Side-chain requirements of a nanobody against a DUF1893 protein

The site on this DUF1893 domain-containing protein from Chloroflexota mixes charged side chains with aliphatic ones and stretches of loop. A binder must cover the nonpolar surface while compensating polar groups for the water they lose. All structures and binding effects described here were computed, and none has been tested experimentally.

Target sequence: MYTDMFSAFLASDDTLRIYQDETLIFSSQKDQLLPLLEYITDYGSEQQPVTLFDKIMGNAAALLAIKATCREVYSPLGSELAIKTLEKFGIEYHLTEIVPYIQRPDGKGMCPMEKLSIGKEPEEFYQEIKTRIEANKK

Starting nanobody (VHH) sequence: EVQLVESGGGLVQPGGSLTLSCAASGFTFSILLSAWYRQAPGKKRELVAFIFSNGSTNYMDSVKGRFTISRDNAKNSVYLQMNSLRAEDTAVYYCAAVTLGSRKASWGQGTLVTVSS

The predicted pose of the binder on its target:
């Protein structure tokens, strides 16, 4: 069941999908962490755990997934940093390829969001990244 | 930024074989996984096969044993060997890549495979 849903996600232009059981409750095509921030802001008080499909599961995404009350995550790419965080909070994960950390798109160093996420708690990171995203808006 | 160009599509009889190629250019070192997808007329696009940078592969059930995905790192190319072709394999086949640092996939323009007597 989730294997078919994951294949459909990978075939789509969606960067994030969130399911409650088998029901799609949120999706987005926005890049970076914007979809997770949007979901947490609009749905973050929901009581039922969700399954999260994300195209990249770095430590930043993992912290936000925990804030989103996620029970399990699926992604084609995850980092060892993300795995440590997910395991600490008891989140089930299905990561196809695992790298030490998420790199910048040009391959020249650690992704800034991965770097910013190191050593942060989920609520702390959520507030910080929300502030940074709002400060960068026009 | 990765550009993908598919080739090798065409008309083939049932039971025949075809090899599809996907040549990548641009920031190819950033490719984490490459995939073949297909879309038949009036159908949803579906995953056919993955290949990851570490060589791991995955296939949809209906093509297991008939299709083989492979890659040639020296040529920045990914291949789909399709054997024992059936009419139901008729579709436009797309190459796609997911890269490090971006959640949005890069897609090729597609190559048509028609399996018909």
């Amino acid at each position: 069941m989730y294997t078919d849903m994951f294949s459909a996600f990978l075939a789509s232009d969606d960067t994030l999908r969130i399911y409650q059981d088998e029901t799609l409750i949120f999706s987005s095509q926005k890049d970076q962490l914007l979809p997770l921030l949007e979901y947490i802001t609009d749905y973050g008080s929901e009581q039922q755990p969700v399954t999260l499909f994300d195209k990249i599961m770095g430590n930043a995404a993992a912290l936000l997934a925990i804030k989103a009350t996620c029970r399990e995550v699926y992604s084609p790419l995850g980092s060892e940093l993300a795995i440590k965080t997910l395991e600490k909070f008891g989140i089930e994960y299905h990561l196809t390829e695992i790298v030490p950390y998420i790199q910048r798109p040009d391959g020249k160093g650690m992704c800034p969001m991965e770097k910013l996420s190191i050593g942060k708690e989920p609520e702390e990171f959520y507030q910080e990244i929300k502030t940074r995203i709002e400060a960068n808006k026009k | 930024e990765v550009q993908l160009v598919e080739s090798g599509g065409g008309l083939v009889q049932p039971g025949g074989s075809l090899t599809l190629s996907c040549a990548a250019s641009g920031f190819t070192f950033s490719i984490l996984l490459s995939a073949w997808y297909r879309q038949a007329p009036g159908k949803k696009r579906e995953l056919v096969a993955f290949i990851f940078s570490n060589g791991s592969t995955n296939y949809m059930d209906s093509v297991k044993g008939r299709f083989t995905i492979s890659r040639d790192n020296a040529k920045n190319s990914v291949y789909l060997q399709m054997n024992s072709l059936r009419a139901e394999d008729t579709a436009v086949y797309y190459c796609a890549a997911v890269t490090l640092g971006s959640r949005k996939a890069s897609w090729g323009q597609g190559t048509l495979v028609t399996v018909s007597s």

Residues were numbered sequentially along each chain, not by an antibody scheme. Each mutant was made from and compared with the reference, the best design up to that point.

Following Ser30→Arg/Asn54→Asp, the nanobody was predicted to bind more weakly. Ser30 in CDR1 had only grazed target Pro105, while Asn54 in CDR2 lay against target Glu97. An aspartate there might repel the glutamate, but the mutant could not be placed reliably, and neither mutation was tested alone.

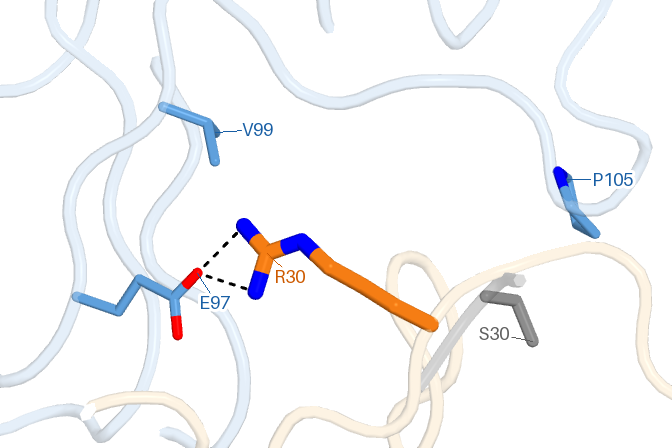
Ser30→Arg near target Glu97, Val99 and Pro105, with the old side chain gray, the new one orange and target residues blue. Dashes in these pictures mark polar contacts in a single prediction; the text goes by what most predictions agree on, which may be fewer bonds.

With Lys104→Asn in CDR3, the binder was expected to hold the target less tightly. The lysine had rested against target Asp31, so losing its positive charge was a plausible cause, although no dependable model of the complex emerged.

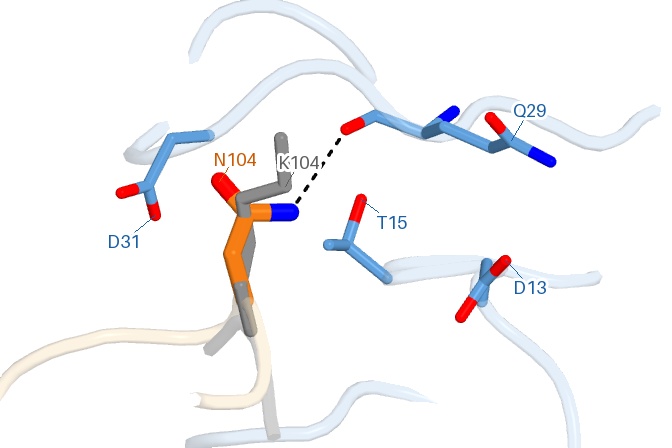
Lys104→Asn with target Asp13, Thr15, Gln29 and Asp31.

For the Phe29→Thr mutant, predicted affinity stayed about level, and the reference was retained. The CDR1 phenylalanine had covered target Asp106 and Gly107, whereas threonine made no lasting contact. Binder Phe27 now met target Asp106, perhaps compensating for the missing ring.

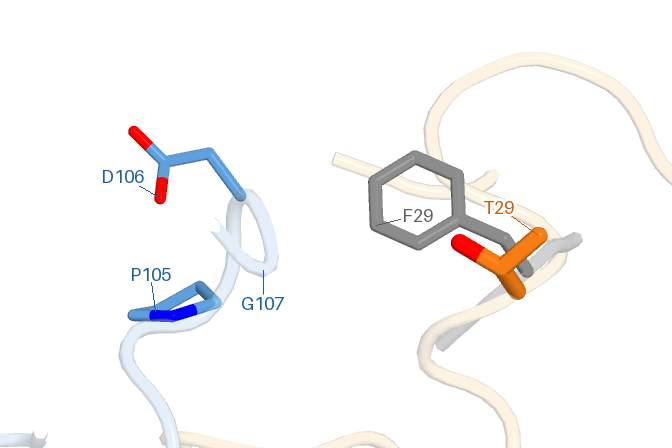
Phe29→Thr beside target Pro105, Asp106 and Gly107.

Following Leu100→Arg/Gly101→Val in CDR3, modelled binding was stronger, and this mutant became the reference. Leu100 had touched target Gln103; the arginine instead lay along target Leu77 and formed a salt bridge with target Glu97. Val101 packed against the target loop from Gln103 to Pro105, which glycine had scarcely reached. Either charge pairing or added packing could have contributed.

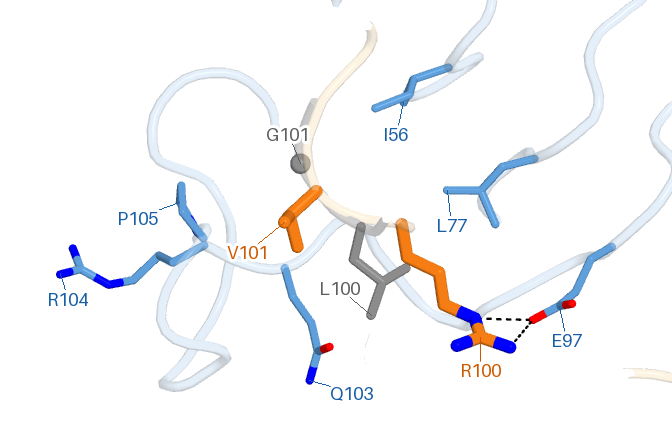
Leu100→Arg/Gly101→Val with target Leu77, Glu97 and Gln103 to Pro105.

With Leu32→Arg/Val101→Leu, the binder was expected to bind far less tightly. Leu32 in CDR1 had contacted target Pro76, Leu77 and Glu97. Arginine may have suited that partly nonpolar patch poorly, or Leu101 may have crowded the target loop, but no reliable structure was available to distinguish these possibilities.

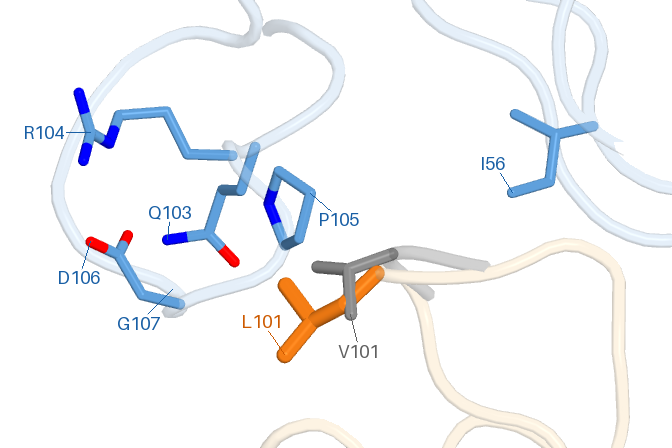
Val101→Leu beside target Ile56 and Gln103 to Gly107.

For the Ser102→Arg mutant, computed affinity rose, and the mutation was carried forward. The short CDR3 serine had only brushed target Asp31 and Ile56. Arginine had the reach and charge to form a salt bridge with that aspartate, the likely source of the gain.

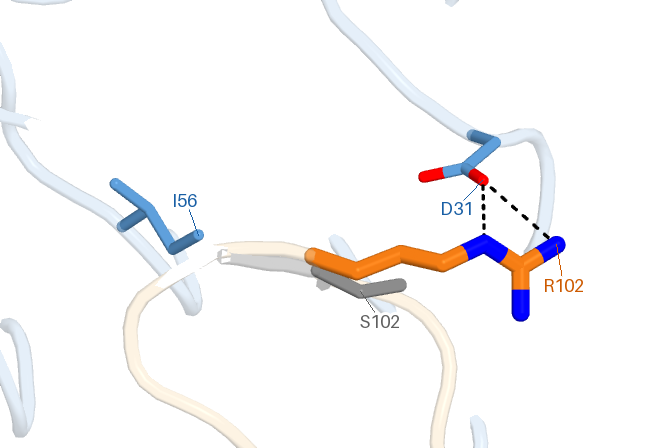
Ser102→Arg with target Asp31 and Ile56.

Following Val98→Leu, the nanobody was predicted to bind more strongly, and this mutant became the reference. Valine at this CDR3 position had made no persistent contact with the target. Leucine, longer by one carbon, reached target Lys55 and probably covered some of its aliphatic stem.

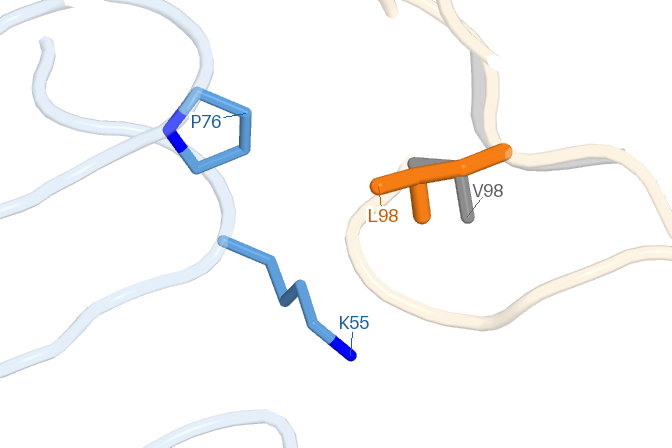
Val98→Leu with target Lys55 and Pro76.

With Val101→Ser, the binder was expected to bind much as before, and valine was kept. Serine still touched target Pro105 but gave up target Gln103 and Arg104. That packing may have been worth little, or was offset by contacts gained at binder Leu32 and Tyr37.

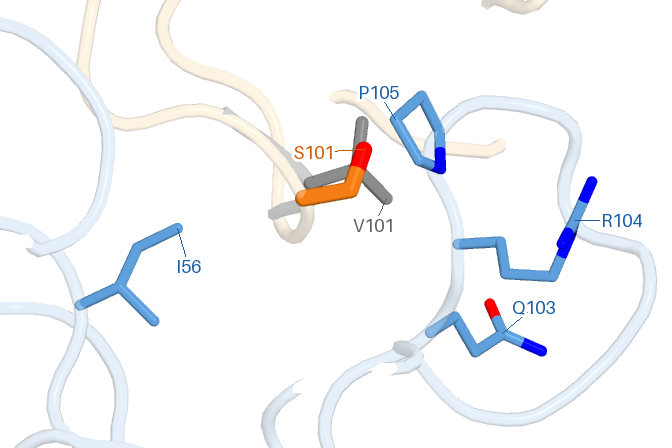
Val101→Ser beside target Ile56, Gln103, Arg104 and Pro105.

For the Lys104→Leu mutant, predicted affinity fell sharply. The lysine had contacted target Thr15 and Asp31 and donated a hydrogen bond to the backbone of target Gln29. A leucine side chain offers neither charge nor donor, a likely reason for the loss, though the mutant's placement was uncertain.

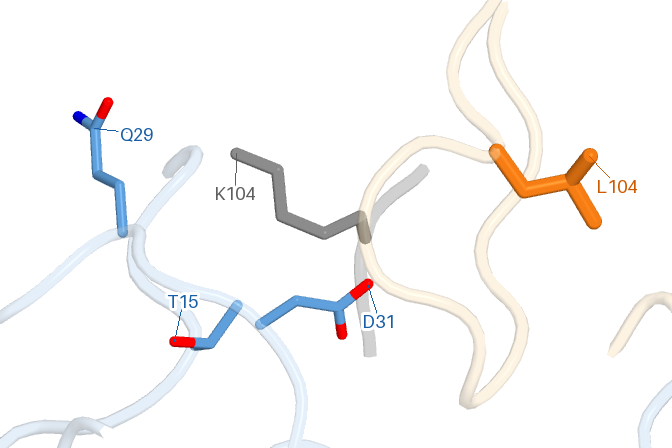
Lys104→Leu, overlaid on the earlier design's pose, with target Thr15, Gln29 and Asp31.

Following Arg103→Tyr/Lys104→Arg, modelled binding was far weaker. Arg103 in CDR3 had formed a salt bridge with target Asp54 and hydrogen bonds to the backbone of target Gln32 and Ile56. Tyrosine preserved the packing but none of these polar links. Binder Arg104 still bonded to the backbone of target Gln29 but lost target Thr15 and Asp31, so both mutations may have been costly.

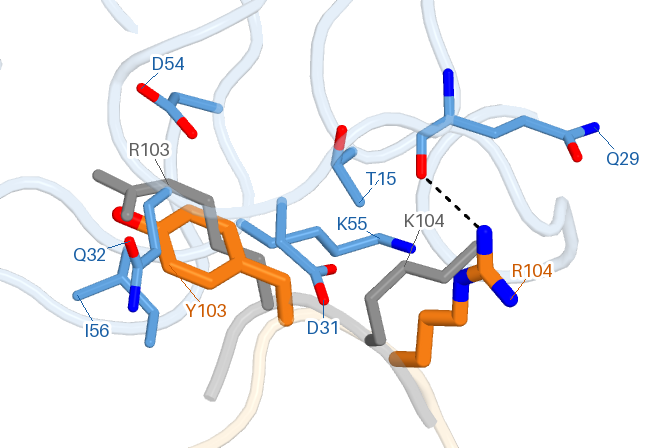
Arg103→Tyr/Lys104→Arg with target Thr15, Gln29, Asp31, Gln32, Asp54 and Ile56.

With Arg100→Gly, the binder was expected to hold the target less tightly. Removing the side chain eliminated the salt bridge to target Glu97 and most of the contact with target Leu77. Binder Leu98 also left target Lys55, possibly because glycine loosened CDR3.

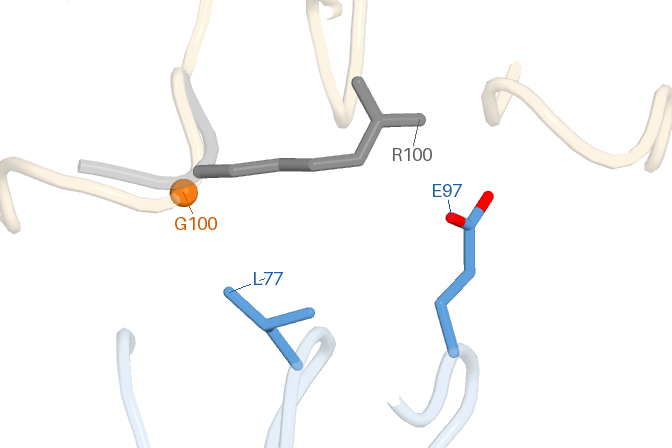
Arg100→Gly with target Leu77 and Glu97.

For the Arg100→His/Arg103→Tyr mutant, computed affinity dropped steeply. His100 still lay against target Leu77, and Tyr103 against target Thr15, Gln32 and Ile56, but the salt bridges to target Glu97 and Asp54 disappeared, as did that between binder Arg102 and target Asp31. Ring packing apparently could not replace charge pairing.

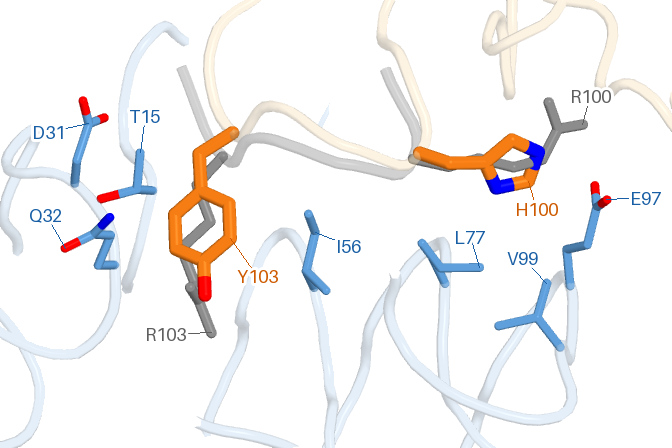
Arg100→His/Arg103→Tyr with target Thr15, Asp31, Gln32, Ile56, Leu77 and Glu97.

Following Arg103→Ile, the nanobody was predicted to bind far more weakly. No trustworthy bound arrangement was found, but a short, branched hydrocarbon could not reproduce arginine's bonds to target Asp54 and the nearby backbone.

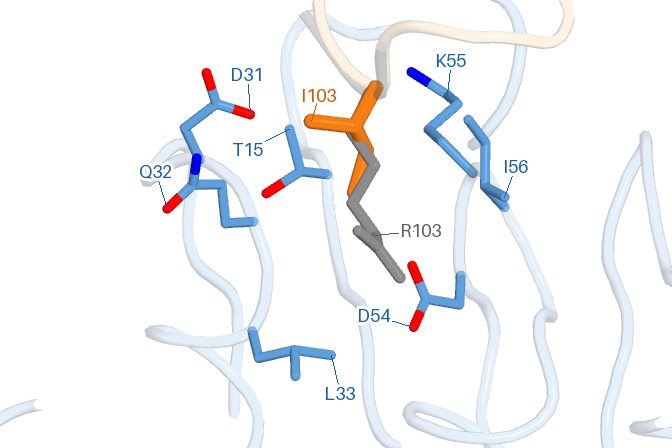
Arg103→Ile among target Thr15, Gln32, Asp54, Lys55 and Ile56.

With Arg100→Leu, the binder was expected to bind less tightly. This return to the starting residue kept the contact with target Leu77 but removed the salt bridge to target Glu97. Because binder Val101 remained, the comparison isolated a benefit of Arg100, probably arising from its charge.

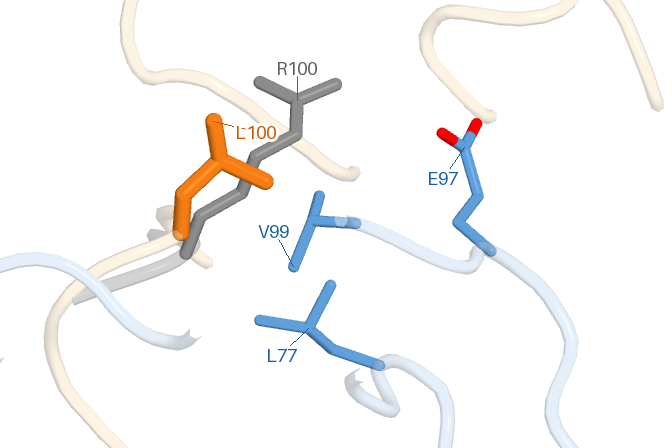
Arg100→Leu with target Leu77, Glu97 and Val99.

For the Phe52→Ala mutant, predicted affinity fell far below that of the reference. The CDR2 ring had rested on target Pro76 and Thr96, whereas alanine made no stable contact. The size of the loss suggested that nonpolar burial here was an important complement to the salt bridges.

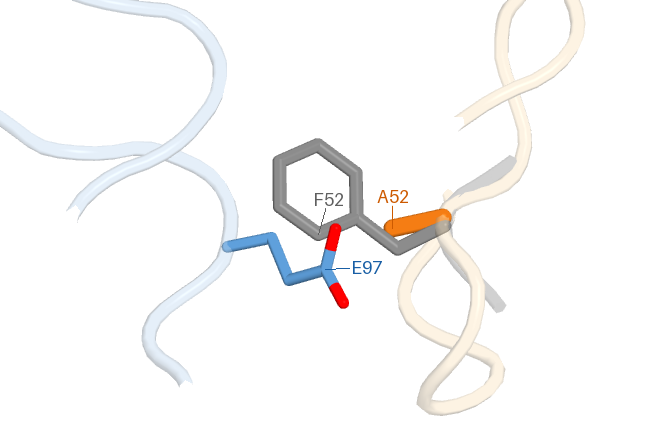
Phe52→Ala near target Glu97, with the old binder overlaid on the new pose.

Following Arg103→His, modelled binding was much weaker. Histidine retained the packing against target Thr15, Gln32, Lys55 and Ile56 and hydrogen-bonded to target Asp54. Shorter and mostly neutral, it made neither the salt bridge nor the backbone bonds, which likely explained the loss.

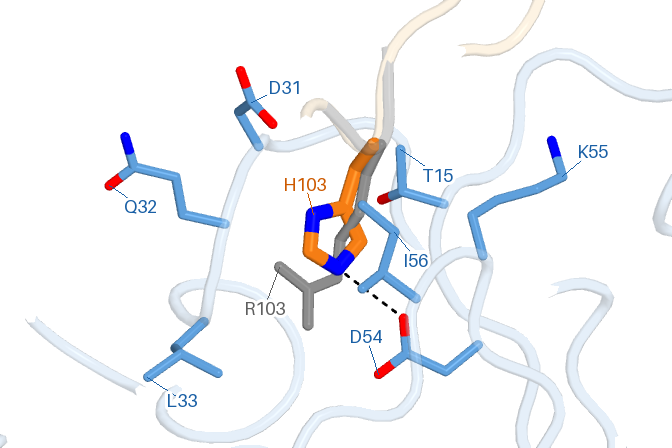
Arg103→His among target Thr15, Gln32, Asp54, Lys55 and Ile56.

With Arg103→Phe, the binder was expected to hold the target far less tightly. The complex could not be modelled with confidence. Phenylalanine is flat like arginine's guanidinium group, but presumably left target Asp54 and the backbone carbonyls without a partner.

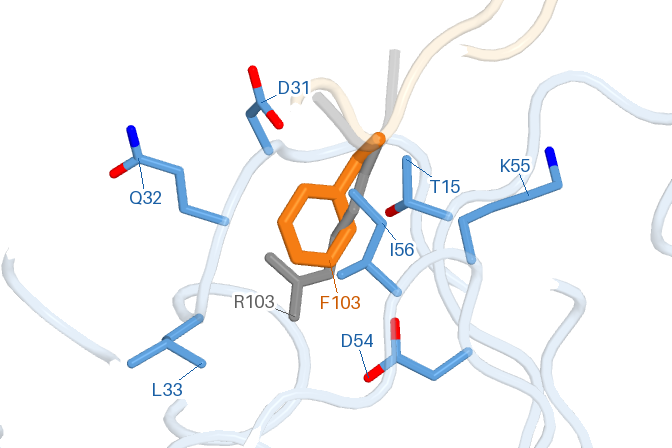
Arg103→Phe among target Thr15, Gln32, Asp54, Lys55 and Ile56.

For the Arg103→Asn mutant, computed affinity fell greatly. Asparagine hydrogen-bonded to target Asp54 and touched target Thr15 and Lys55, but no longer engaged target Gln32 or Ile56. Polarity without arginine's length and charge thus appeared insufficient.

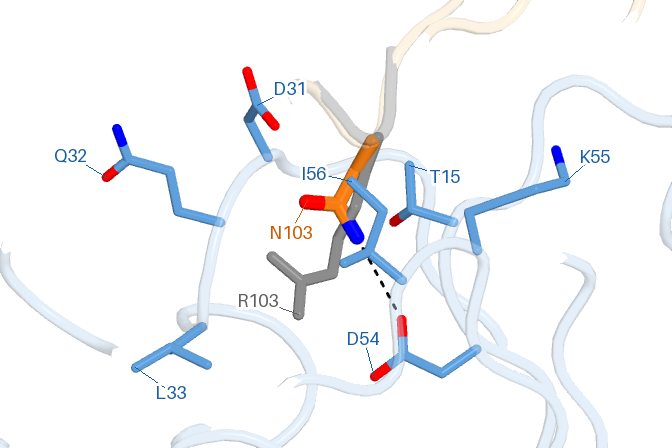
Arg103→Asn among target Thr15, Gln32, Asp54, Lys55 and Ile56.

The best design of the series carried Val98→Leu/Leu100→Arg/Gly101→Val/Ser102→Arg. It was predicted to bind far more strongly than the starting nanobody, and its interface was modelled with moderate confidence.

Final sequence: EVQLVESGGGLVQPGGSLTLSCAASGFTFSILLSAWYRQAPGKKRELVAFIFSNGSTNYMDSVKGRFTISRDNAKNSVYLQMNSLRAEDTAVYYCAALTRVRRKASWGQGTLVTVSS

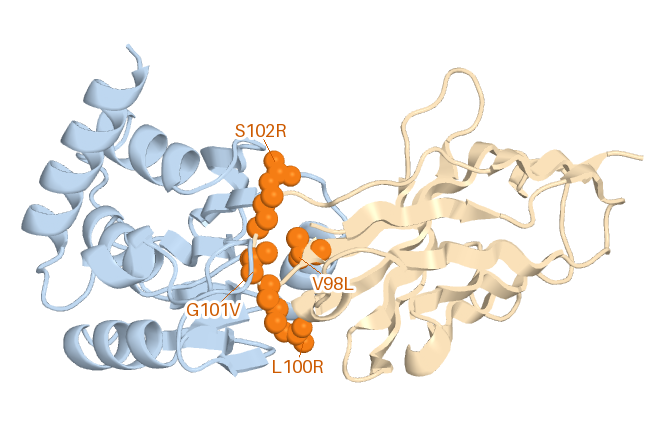
The final complex, with the target pale blue, the binder pale orange and side chains that differ from the start as orange spheres.

Overall, the predictions favored a positively charged CDR3 matched to the target's carboxylates. Binder position 103 called for arginine, which engaged target Asp54 and the backbone of target Gln32 and Ile56 at once. Arginine was also preferred at binder positions 100 and 102, opposite target Glu97 and Asp31 respectively, and lysine at 104, beside target Gln29 and Asp31. Nonpolar support came from binder Phe52 on target Pro76 and Thr96 and from binder Leu98 on target Lys55, while binder positions 29 and 101 tolerated small polar residues. The models argued against trimming the ring at position 52 to alanine and against neutral replacements at 100, 103 or 104, even where packing was preserved.